# Designing a nanobody against a death-on-curing family toxin

A binder at this site had to accommodate two kinds of chemistry at once. The largely helical surface mixed nonpolar side chains, which favor being covered, with charged and polar ones, which are costly to remove from water unless they find partners. The target was a type II toxin-antitoxin system death-on-curing family toxin from Verrucomicrobiota, possibly just one domain of it.

Target sequence: MKPTPDDCVHLTIEIVLEIHSEALKNFGGSPAIRDEGLLASAVFAPQSTFGGKSPFTDIIEVAAAYLFYLCGNHPFVDGNKRTAMAAAIVFLRLNGIETKPDSANWEKLVLDVAAGRIDRATTTARLRKLVRIG

Starting nanobody: QVQLQESGGGLVEAGGSLRLSCLGSGLVSRLLSMGWFRQAPGKEREFVASISLIFGNTNYADSVKGRFTISRDNAKNTVYLQMSSLKPEDTAVYYCAGRDLNGRYVWGQGTQVTVSS

Predicted complex (target, then binder):
């Protein structure tokens, strides 16, 4: 049984910073945070509630929110796209959903989000194609 | 709940090689990294090597760099420590460790490695 948005395991700022550090080891770049407020906003938006309930329909939509807001808020000097992608993957894995290894479609998704070419709903729809049906 | 089980320890002559294995079971998806620590008699447990379960980055203690290699088989939930050019100073109980999303460690029971001169 998969968690719902109301009972899933969420990322913390500390976990996102760890993911960012790991991404830089592979891809290089500055470890500096460009905007701490935008980092906090991107990490907490997927966890937000209205009337005590998540506004998201399932945990794939929550994962898409992590990807979308981390990419869009651009909180780091470097590594934003890779961190956003990895954050979504880690969130899904922590909540029992495996992702497909289709690196070409992951890269295209992340680039489109970072460029502002797609909205969050479209990000969610494309992310659904990158998870394993299990 | 994650369980870690080491294997592959034993007695080996100085200059020799061993390969340790760590099999993870249970909620292994909750781990962000896996690795190895060791503890010689009368000493504190010390870091040996780790591998990130996110990007596959490896880290090594200075005392083992160039001699030990950590690797992972994702399909088997198994992490390996290939030890070569072993020295008597490498004699210890080797513990597999996993680090979870809260930074807490889960430990295996340990496997003895003894390097004779």
């Amino acid at each position: 049984m998969k968690p719902t948005p109301d009972d899933c395991v969420h990322l913390t700022i500390e976990i996102v910073l760890e993911i960012h550090s790991e991404a830089l080891k592979n891809f290089g770049g500055s470890p500096a945070i460009r905007d701490e407020g935008l980092l906090a906003s991107a990490v907490f938006a997927p966890q937000s509630t209205f009337g005590g309930k998540s506004p998201f329909t399932d945990i794939i939509e929550v994962a898409a929110a992590y990807l979308f807001y981390l990419c869009g808020n651009h909180p780091f000097v470097d590594g934003n796209k890779r961190t956003a992608m990895a954050a979504a993957i880690v969130f899904l894995r922590l909540n029992g959903i495996e992702t497909k290894p289709d690196s070409a479609n992951w890269e295209k998704l992340v680039l489109d989000v970072a460029a502002g070419r797609i909205d969050r709903a479209t990000t969610t729809a494309r992310l659904r194609k990158l998870v394993r049906i299990g | 709940q994650v369980q870690l089980q080491e294997s592959g320890g034993g007695l080996v002559e100085a200059g020799g090689s061993l390969r340790l294995s760590c099999l993870g079971s249970g909620l292994v998806s909750r781990l962000l990294s896996m690795g190895w620590f060791r503890q010689a008699p009368g000493k504190e447990r010390e870091f040996v090597a780790s591998i990130s379960l996110i990007f596959g980055n490896t880290n090594y203690a200075d005392s083992v760099k160039g001699r030990f290699t950590i690797s992972r088989d994702n399909a088997k939930n198994t992490v390996y420590l290939q030890m070569s050019s072993l020295k008597p100073e490498d004699t210890a109980v080797y513990y597999c460790a996993g680090r979870d999303l809260n930074g807490r460690y889960v430990w295996g029971q340990g496997t003895q490695v003894t390097v004779s001169s």

Residues are numbered sequentially, without an antibody numbering scheme. Every structure and change in binding below was computed, and none was measured. Each variant was built from and compared with the parent, the best design up to that point. All mutations were in the nanobody, whose binding loops are CDR1, CDR2 and CDR3.

## 1. N102Y

Asn102, in CDR3, had no lasting contact with the toxin. Once N102Y was introduced, the nanobody became a tighter binder in the prediction, and this variant became the parent.

Tyr102 rested against the toxin's Ile15, suggesting that the ring covered nonpolar surface that asparagine had left exposed. Elsewhere, the nanobody's Asn59 gained a hydrogen bond to the toxin's Asn26, while its Leu31 and Asn57 lost bonds to the toxin's Arg93 and Glu22, respectively.

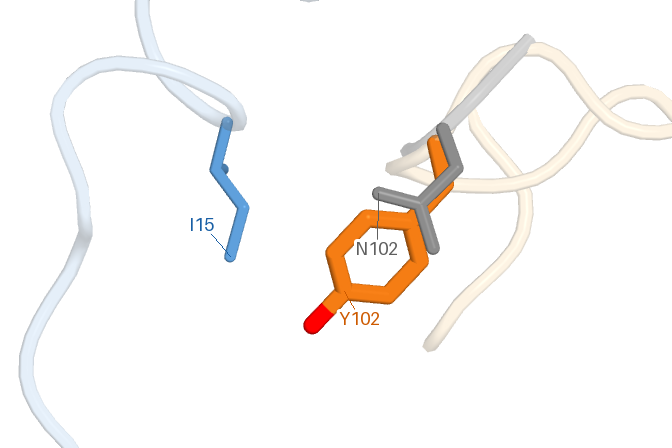
N102Y beside the toxin's Ile15, with the old binder laid onto the new pose, the old side chain gray, the new one orange and toxin residues blue. Here and below, any dashes link polar atoms that lie close in one sampled model; the discussion ignores those that don't recur across predictions.

## 2. N57L and L101F

Asn57, in CDR2, lay against the toxin's Phe27, and Leu101, in CDR3, against its Ile15 and Leu94. With both mutations, modelled binding dropped, and the parent was kept.

Phe101 retained leucine's partners, but Leu57 met the toxin's Lys25 instead of Phe27. The pose shifted, costing Tyr102 its contact with Ile15 and Asn59 its bond to Asn26. New hydrogen bonds from CDR1 to the toxin's Arg93 apparently did not compensate.

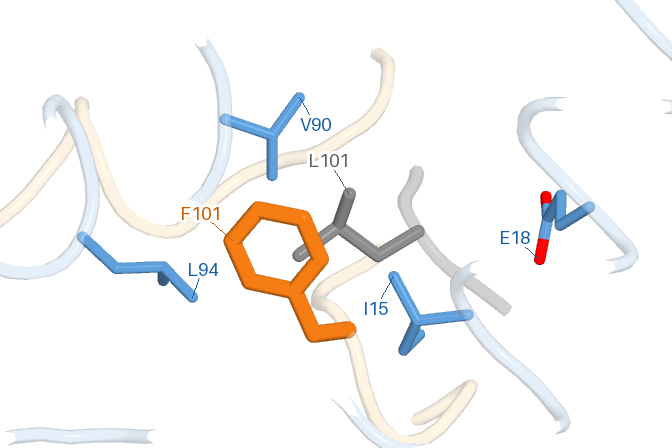
L101F with the toxin's Ile15, Glu18, Val90 and Leu94.

## 3. N59D and L101F

The same Leu101 mutation was paired with one at Asn59, the CDR2 residue bonded to the toxin's Asn26. The short version was likely no change in binding, so the parent stayed.

Asp59 touched Asn26 without the hydrogen bond, and Phe101 added the toxin's Val90 to its nonpolar partners. A small loss and gain may have cancelled. Phenylalanine's apparent fit here made Leu57 the likelier problem in variant 2.

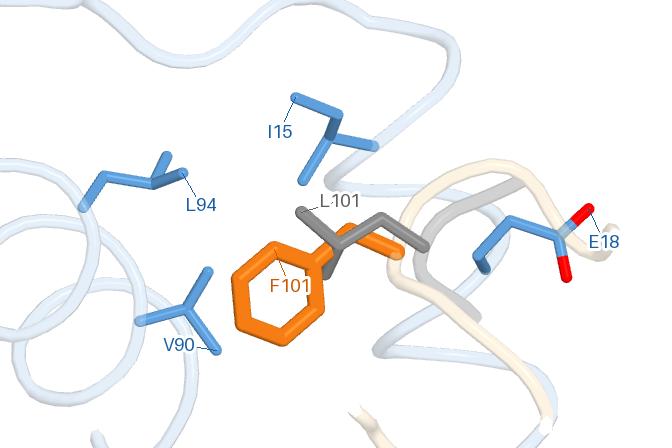
L101F among the toxin's Ile15, Glu18, Val90 and Leu94.

## 4. L53G and L101R

Leu53, in CDR2, bonded through its backbone to the toxin's Arg93, while Leu101 covered the toxin's Ile15 and Leu94. Once these mutations were introduced, the nanobody became a far weaker predicted binder and was set aside.

No reliable placement emerged, so new contacts could not be read. Arginine may have put a charge into a nonpolar patch, or glycine may have loosened CDR2.

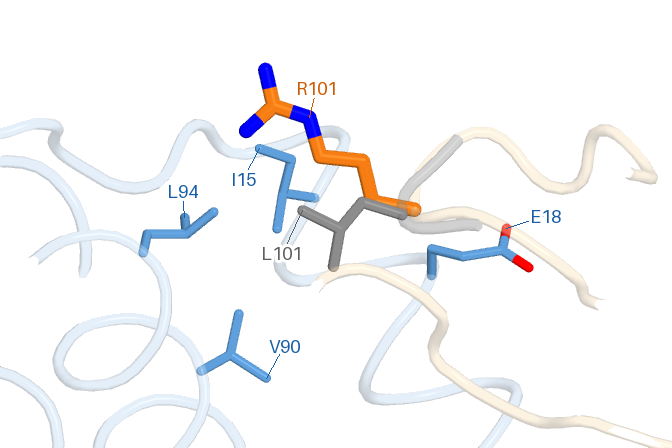
L101R laid onto the parent's pose, near the toxin's Ile15, Glu18, Val90 and Leu94.

## 5. L32F and S50T

Leu32, in CDR1, sat against the toxin's Glu18, Ile19 and Glu22, whereas Ser50, in CDR2, had no regular partner. When the pair was tried, computed binding fell, and neither mutation was kept.

Phe32 touched the same residues as leucine, and Thr50 remained out of contact. The contacts did not explain the decline, although a rigid ring might have fitted the space less comfortably.

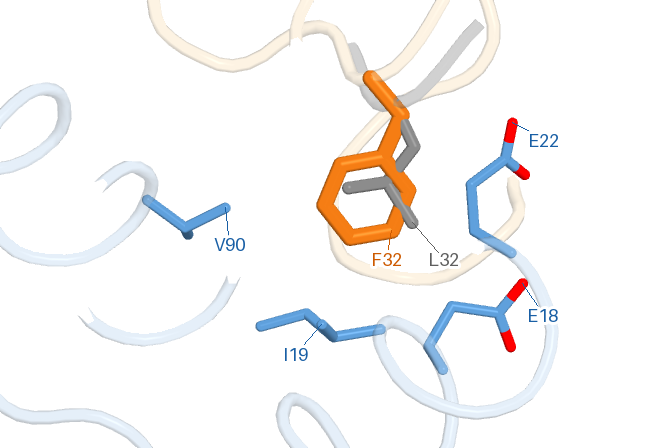
L32F with the toxin's Glu18, Ile19, Glu22 and Val90.

## 6. S50Q and N59E

Ser50 was again replaced, this time along with Asn59, the partner of the toxin's Asn26. In short, binding was expected to stay about the same, and the parent remained.

Neither new side chain engaged the toxin consistently. The pose shifted, gaining hydrogen bonds to the toxin's Arg93 and Glu22 while losing contacts with its Ile15, Glu18 and Ala86. These changes may have balanced.

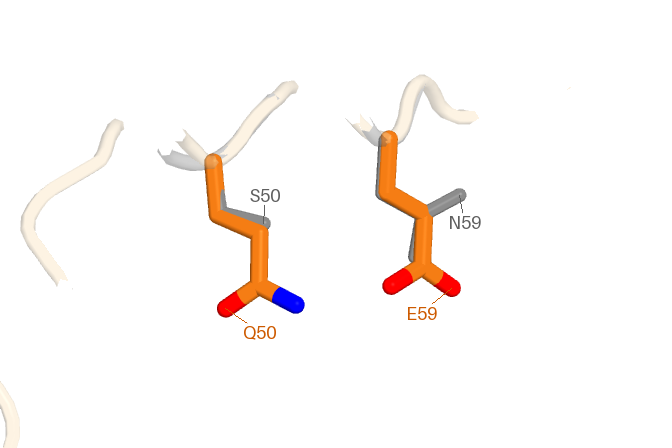
N59E and S50Q, with the old binder laid onto the new pose and no toxin residue close enough to draw.

## 7. Y102H

Tyr102 lay against the toxin's Ile15. Once Y102H was introduced, the nanobody became a weaker binder in the model, so tyrosine stayed.

His102 made no sustained contact, and Asn59's bond to the toxin's Asn26 disappeared. Like asparagine, the smaller, more polar histidine ring seemed unable to cover Ile15 as tyrosine did.

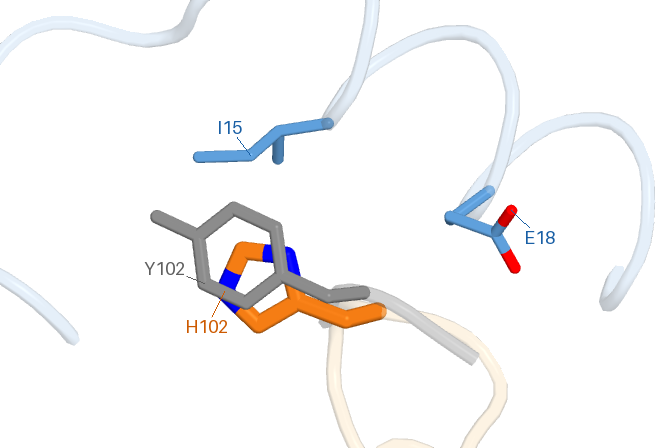
Y102H near the toxin's Ile15 and Glu18.

## 8. S29E and N57G

Ser29, in CDR1, only grazed the toxin's Arg93, and Asn57 lay against the toxin's Phe27. With these mutations, predicted binding rose, and the variant became the parent.

Glu29 settled against the toxin's Arg93 and Leu94, bringing opposite charges together without a defined salt bridge. Gly57 bonded through its backbone to the toxin's Asn26, which lost its bond to Asn59. The nanobody's Phe55 also reached Asn26 and the toxin's Met85. Either mutation, or both, could have supplied the gain.

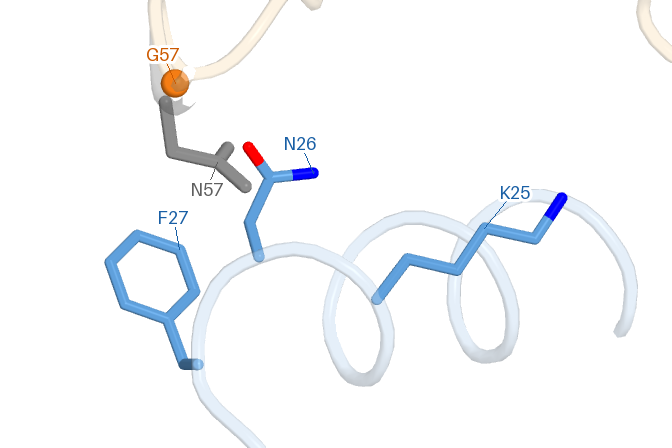
N57G beside the toxin's Lys25, Asn26 and Phe27.

## 9. F55N

Phe55, in CDR2, nestled among the toxin's Glu22, Ala23, Asn26, Phe27, Arg82, Met85 and Ala86. The short version for F55N was likely much worse binding, and phenylalanine was retained.

Asn55 held none of those contacts. Despite some gains elsewhere, Ser52 lost its hydrogen bond to the toxin's Glu22, and Glu29 and Leu53 lost their hold on its Arg93. The large ring appeared to anchor the interface in a pocket that a small polar side chain could not fill.

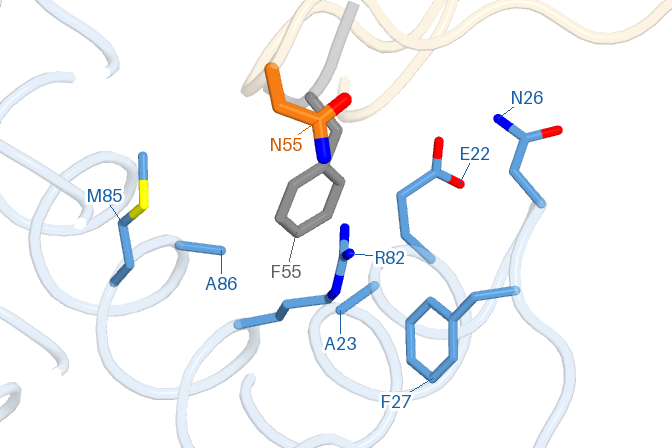
F55N with the toxin's Glu22, Ala23, Asn26, Phe27, Arg82, Met85 and Ala86.

## 10. F55V and G57T

Phe55 occupied that pocket, and Gly57's backbone bonded to the toxin's Asn26. Once both were replaced, the nanobody became a far weaker modelled binder, leaving the parent in place.

The model could not settle on a trustworthy complex. Valine is nonpolar but much shorter than phenylalanine, so it may have left the pocket underfilled. This variant alone could not exclude a cost from Thr57.

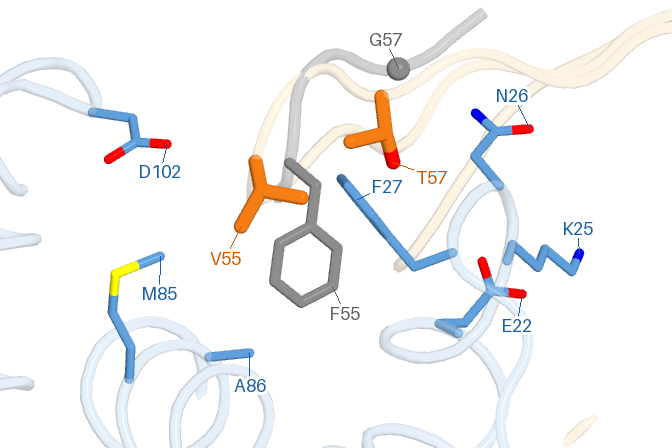
F55V and G57T with the toxin's Glu22, Lys25, Asn26, Phe27, Met85, Ala86 and Asp102.

## 11. L53Q

Leu53's link to the toxin was its backbone hydrogen bond to Arg93. When glutamine was tried, computed binding held steady, and the parent was kept.

Gln53 made the same bond. A backbone interaction can survive a change of side chain, which probably explained the tolerance.

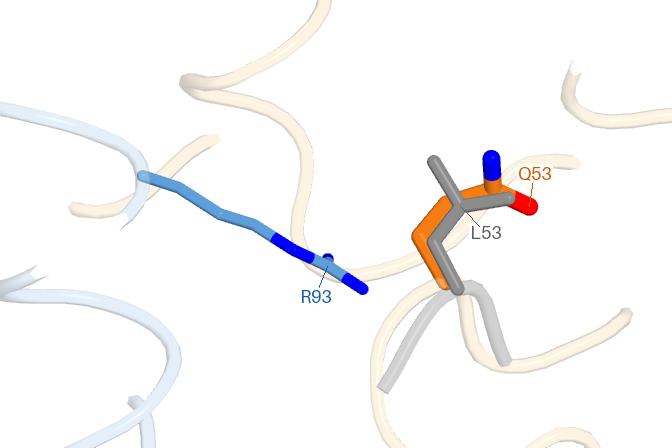
L53Q beside the toxin's Arg93.

## 12. G57T

Gly57, with its backbone bond to the toxin's Asn26, was now mutated alone. The prediction, in brief, was no real change in binding, so glycine stayed.

Thr57 also hydrogen-bonded to Asn26, although Phe55 no longer touched that residue. Glycine was evidently not essential, which pointed to F55V as the main cause of the loss in variant 10.

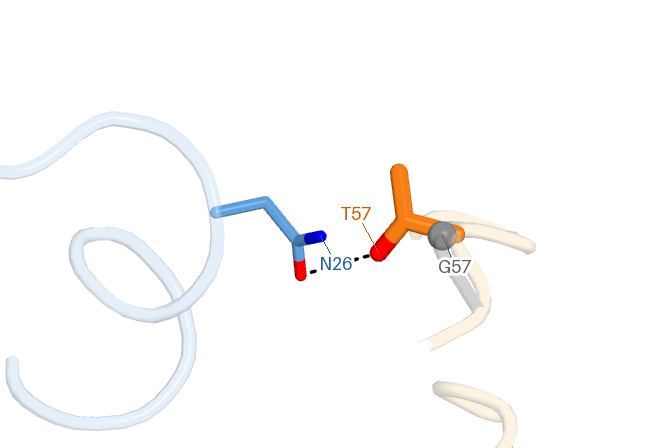
G57T beside the toxin's Asn26.

## 13. I54H and D100P

Ile54, in CDR2, contacted the toxin's Ala86 and Val90, while Asp100, in CDR3, just brushed its Glu18. Once these mutations were introduced, the nanobody became a much weaker predicted binder, and both were discarded.

The pose shifted. His54 left Ala86, lay against the toxin's Val90, Arg93 and Leu94, and bonded through its backbone to Arg93. Pro100 had no stable partner, and Leu32 lost the toxin's Glu18 and Ile19. A polar ring on nonpolar surface, or proline's constraint on CDR3, could have been responsible.

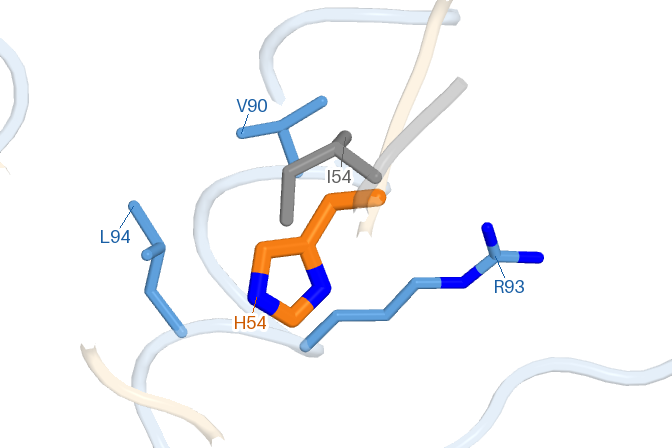
I54H near the toxin's Val90, Arg93 and Leu94, with the old binder laid onto the new pose.

## 14. D100N and G103R

Asp100 and Gly103, both in CDR3, were only marginally in touch with the toxin's Glu18. With this pair, modelled binding held level, and the parent stayed.

Asn100 made no regular contact. Arg103 lay against Glu18 and formed a salt bridge with it, while the nanobody's Arg99 gained one with the toxin's Glu22. The cost of removing charges from water may have offset these pairings, or D100N may have masked a benefit.

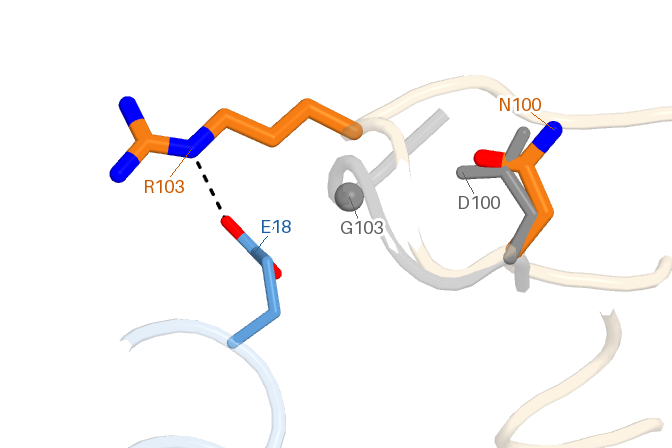
G103R and D100N near the toxin's Glu18.

## 15. L31Y and D100S

Leu31, in CDR1, skimmed the toxin's Arg93, as Asp100 did its Glu18. The short version was likely far worse binding, and neither mutation was carried forward.

Neither new residue held a contact, and Glu29 came away from Arg93. That small change hardly explained so large a drop. The mutations may instead have disturbed the shapes of their loops.

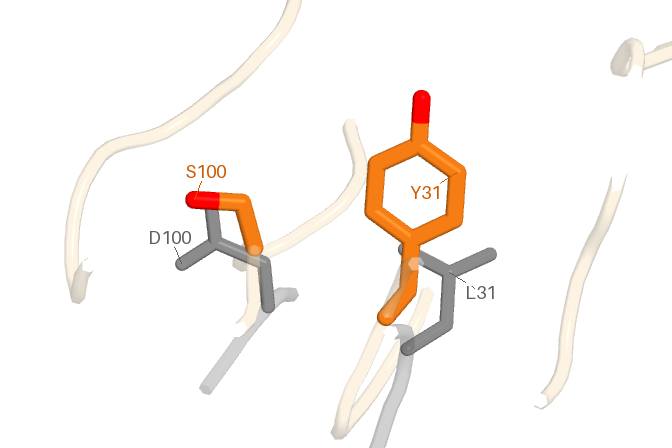
D100S and L31Y, with no toxin residue close enough to draw.

## 16. S52Q and G103R

Ser52, in CDR2, hydrogen-bonded to the toxin's Glu22, and Gly103 sat at the fringe of its Glu18. Once both mutations were introduced, the nanobody became a tighter predicted binder and replaced the parent.

Gln52 lay along Glu22, bonding to both its side chain and backbone, and Arg103 again formed a salt bridge with Glu18. The nanobody's Thr58 and Asn59 gained bonds to the toxin's Asn26, though Leu53 lost its bond to Arg93. Comparison with variant 14 suggested that glutamine's longer reach mattered, but S52Q was never tested alone.

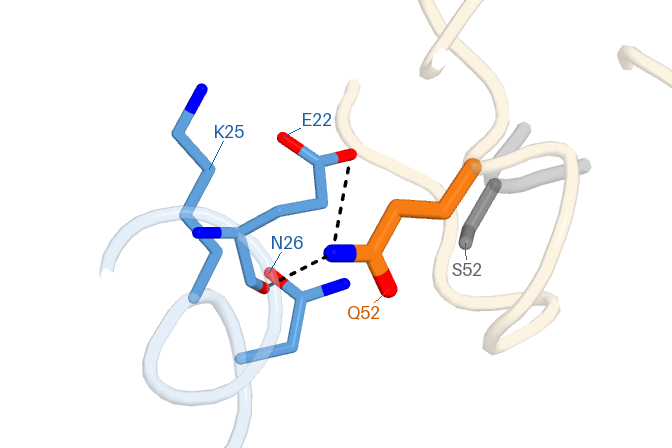
S52Q with the toxin's Glu22, Lys25 and Asn26.

## 17. R103P

Arg103 rested against the toxin's Glu18 and paired with its charge. When proline was tried, computed binding fell sharply, and arginine was retained.

No dependable pose was found. Earlier parents had managed with glycine here, so losing the salt bridge seemed an insufficient explanation. Proline probably also distorted the CDR3 backbone.

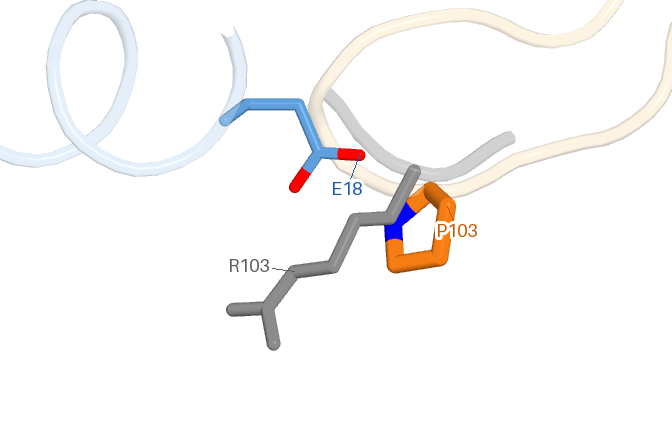
R103P laid onto the parent's pose, near the toxin's Glu18.

## What this target wants from a binder

Variant 16 was the best design, carrying S29E, S52Q, N57G, N102Y and G103R. Its predicted binding was far better than that of the starting nanobody, and its interface was modelled with confidence.

Final nanobody: QVQLQESGGGLVEAGGSLRLSCLGSGLVERLLSMGWFRQAPGKEREFVASIQLIFGGTNYADSVKGRFTISRDNAKNTVYLQMSSLKPEDTAVYYCAGRDLYRRYVWGQGTQVTVSS

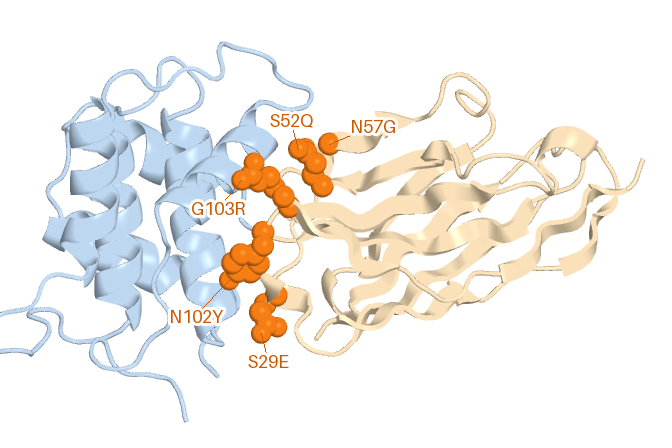
The final complex, with the toxin pale blue, the nanobody pale orange and side chains differing from the start as orange spheres.

The predictions most clearly favored a large aromatic side chain at nanobody position 55, where phenylalanine finally sat among the toxin's Glu22, Ala23, Arg82 and Ala86. They also favored nonpolar cover for the toxin's Ile15, Ala86, Val90 and Leu94, supplied by Ile54, Leu101 and Tyr102. Phenylalanine appeared tolerable at 101, whereas tyrosine outperformed histidine and asparagine at 102.

Around that core, the favored design matched polar groups. The toxin's Glu18 and Glu22 were met by Gln52, Arg99 and Arg103, with Leu32 lying against both, although Arg99 also came near the like charge of the toxin's Lys25. The toxin's Asn26 bonded to Asn59 and the Thr58 backbone, and its Arg93 lay against Glu29. Position 57 accepted glycine or threonine, and position 53 leucine or glutamine.

The predictions argued most firmly against shrinking Phe55 or placing proline at 103. Arg101, Gly53, His54, Pro100, Tyr31, Ser100, Leu57, Phe32 and Thr50 also warranted caution, but each appeared only in a paired mutation, so its own cost remained uncertain.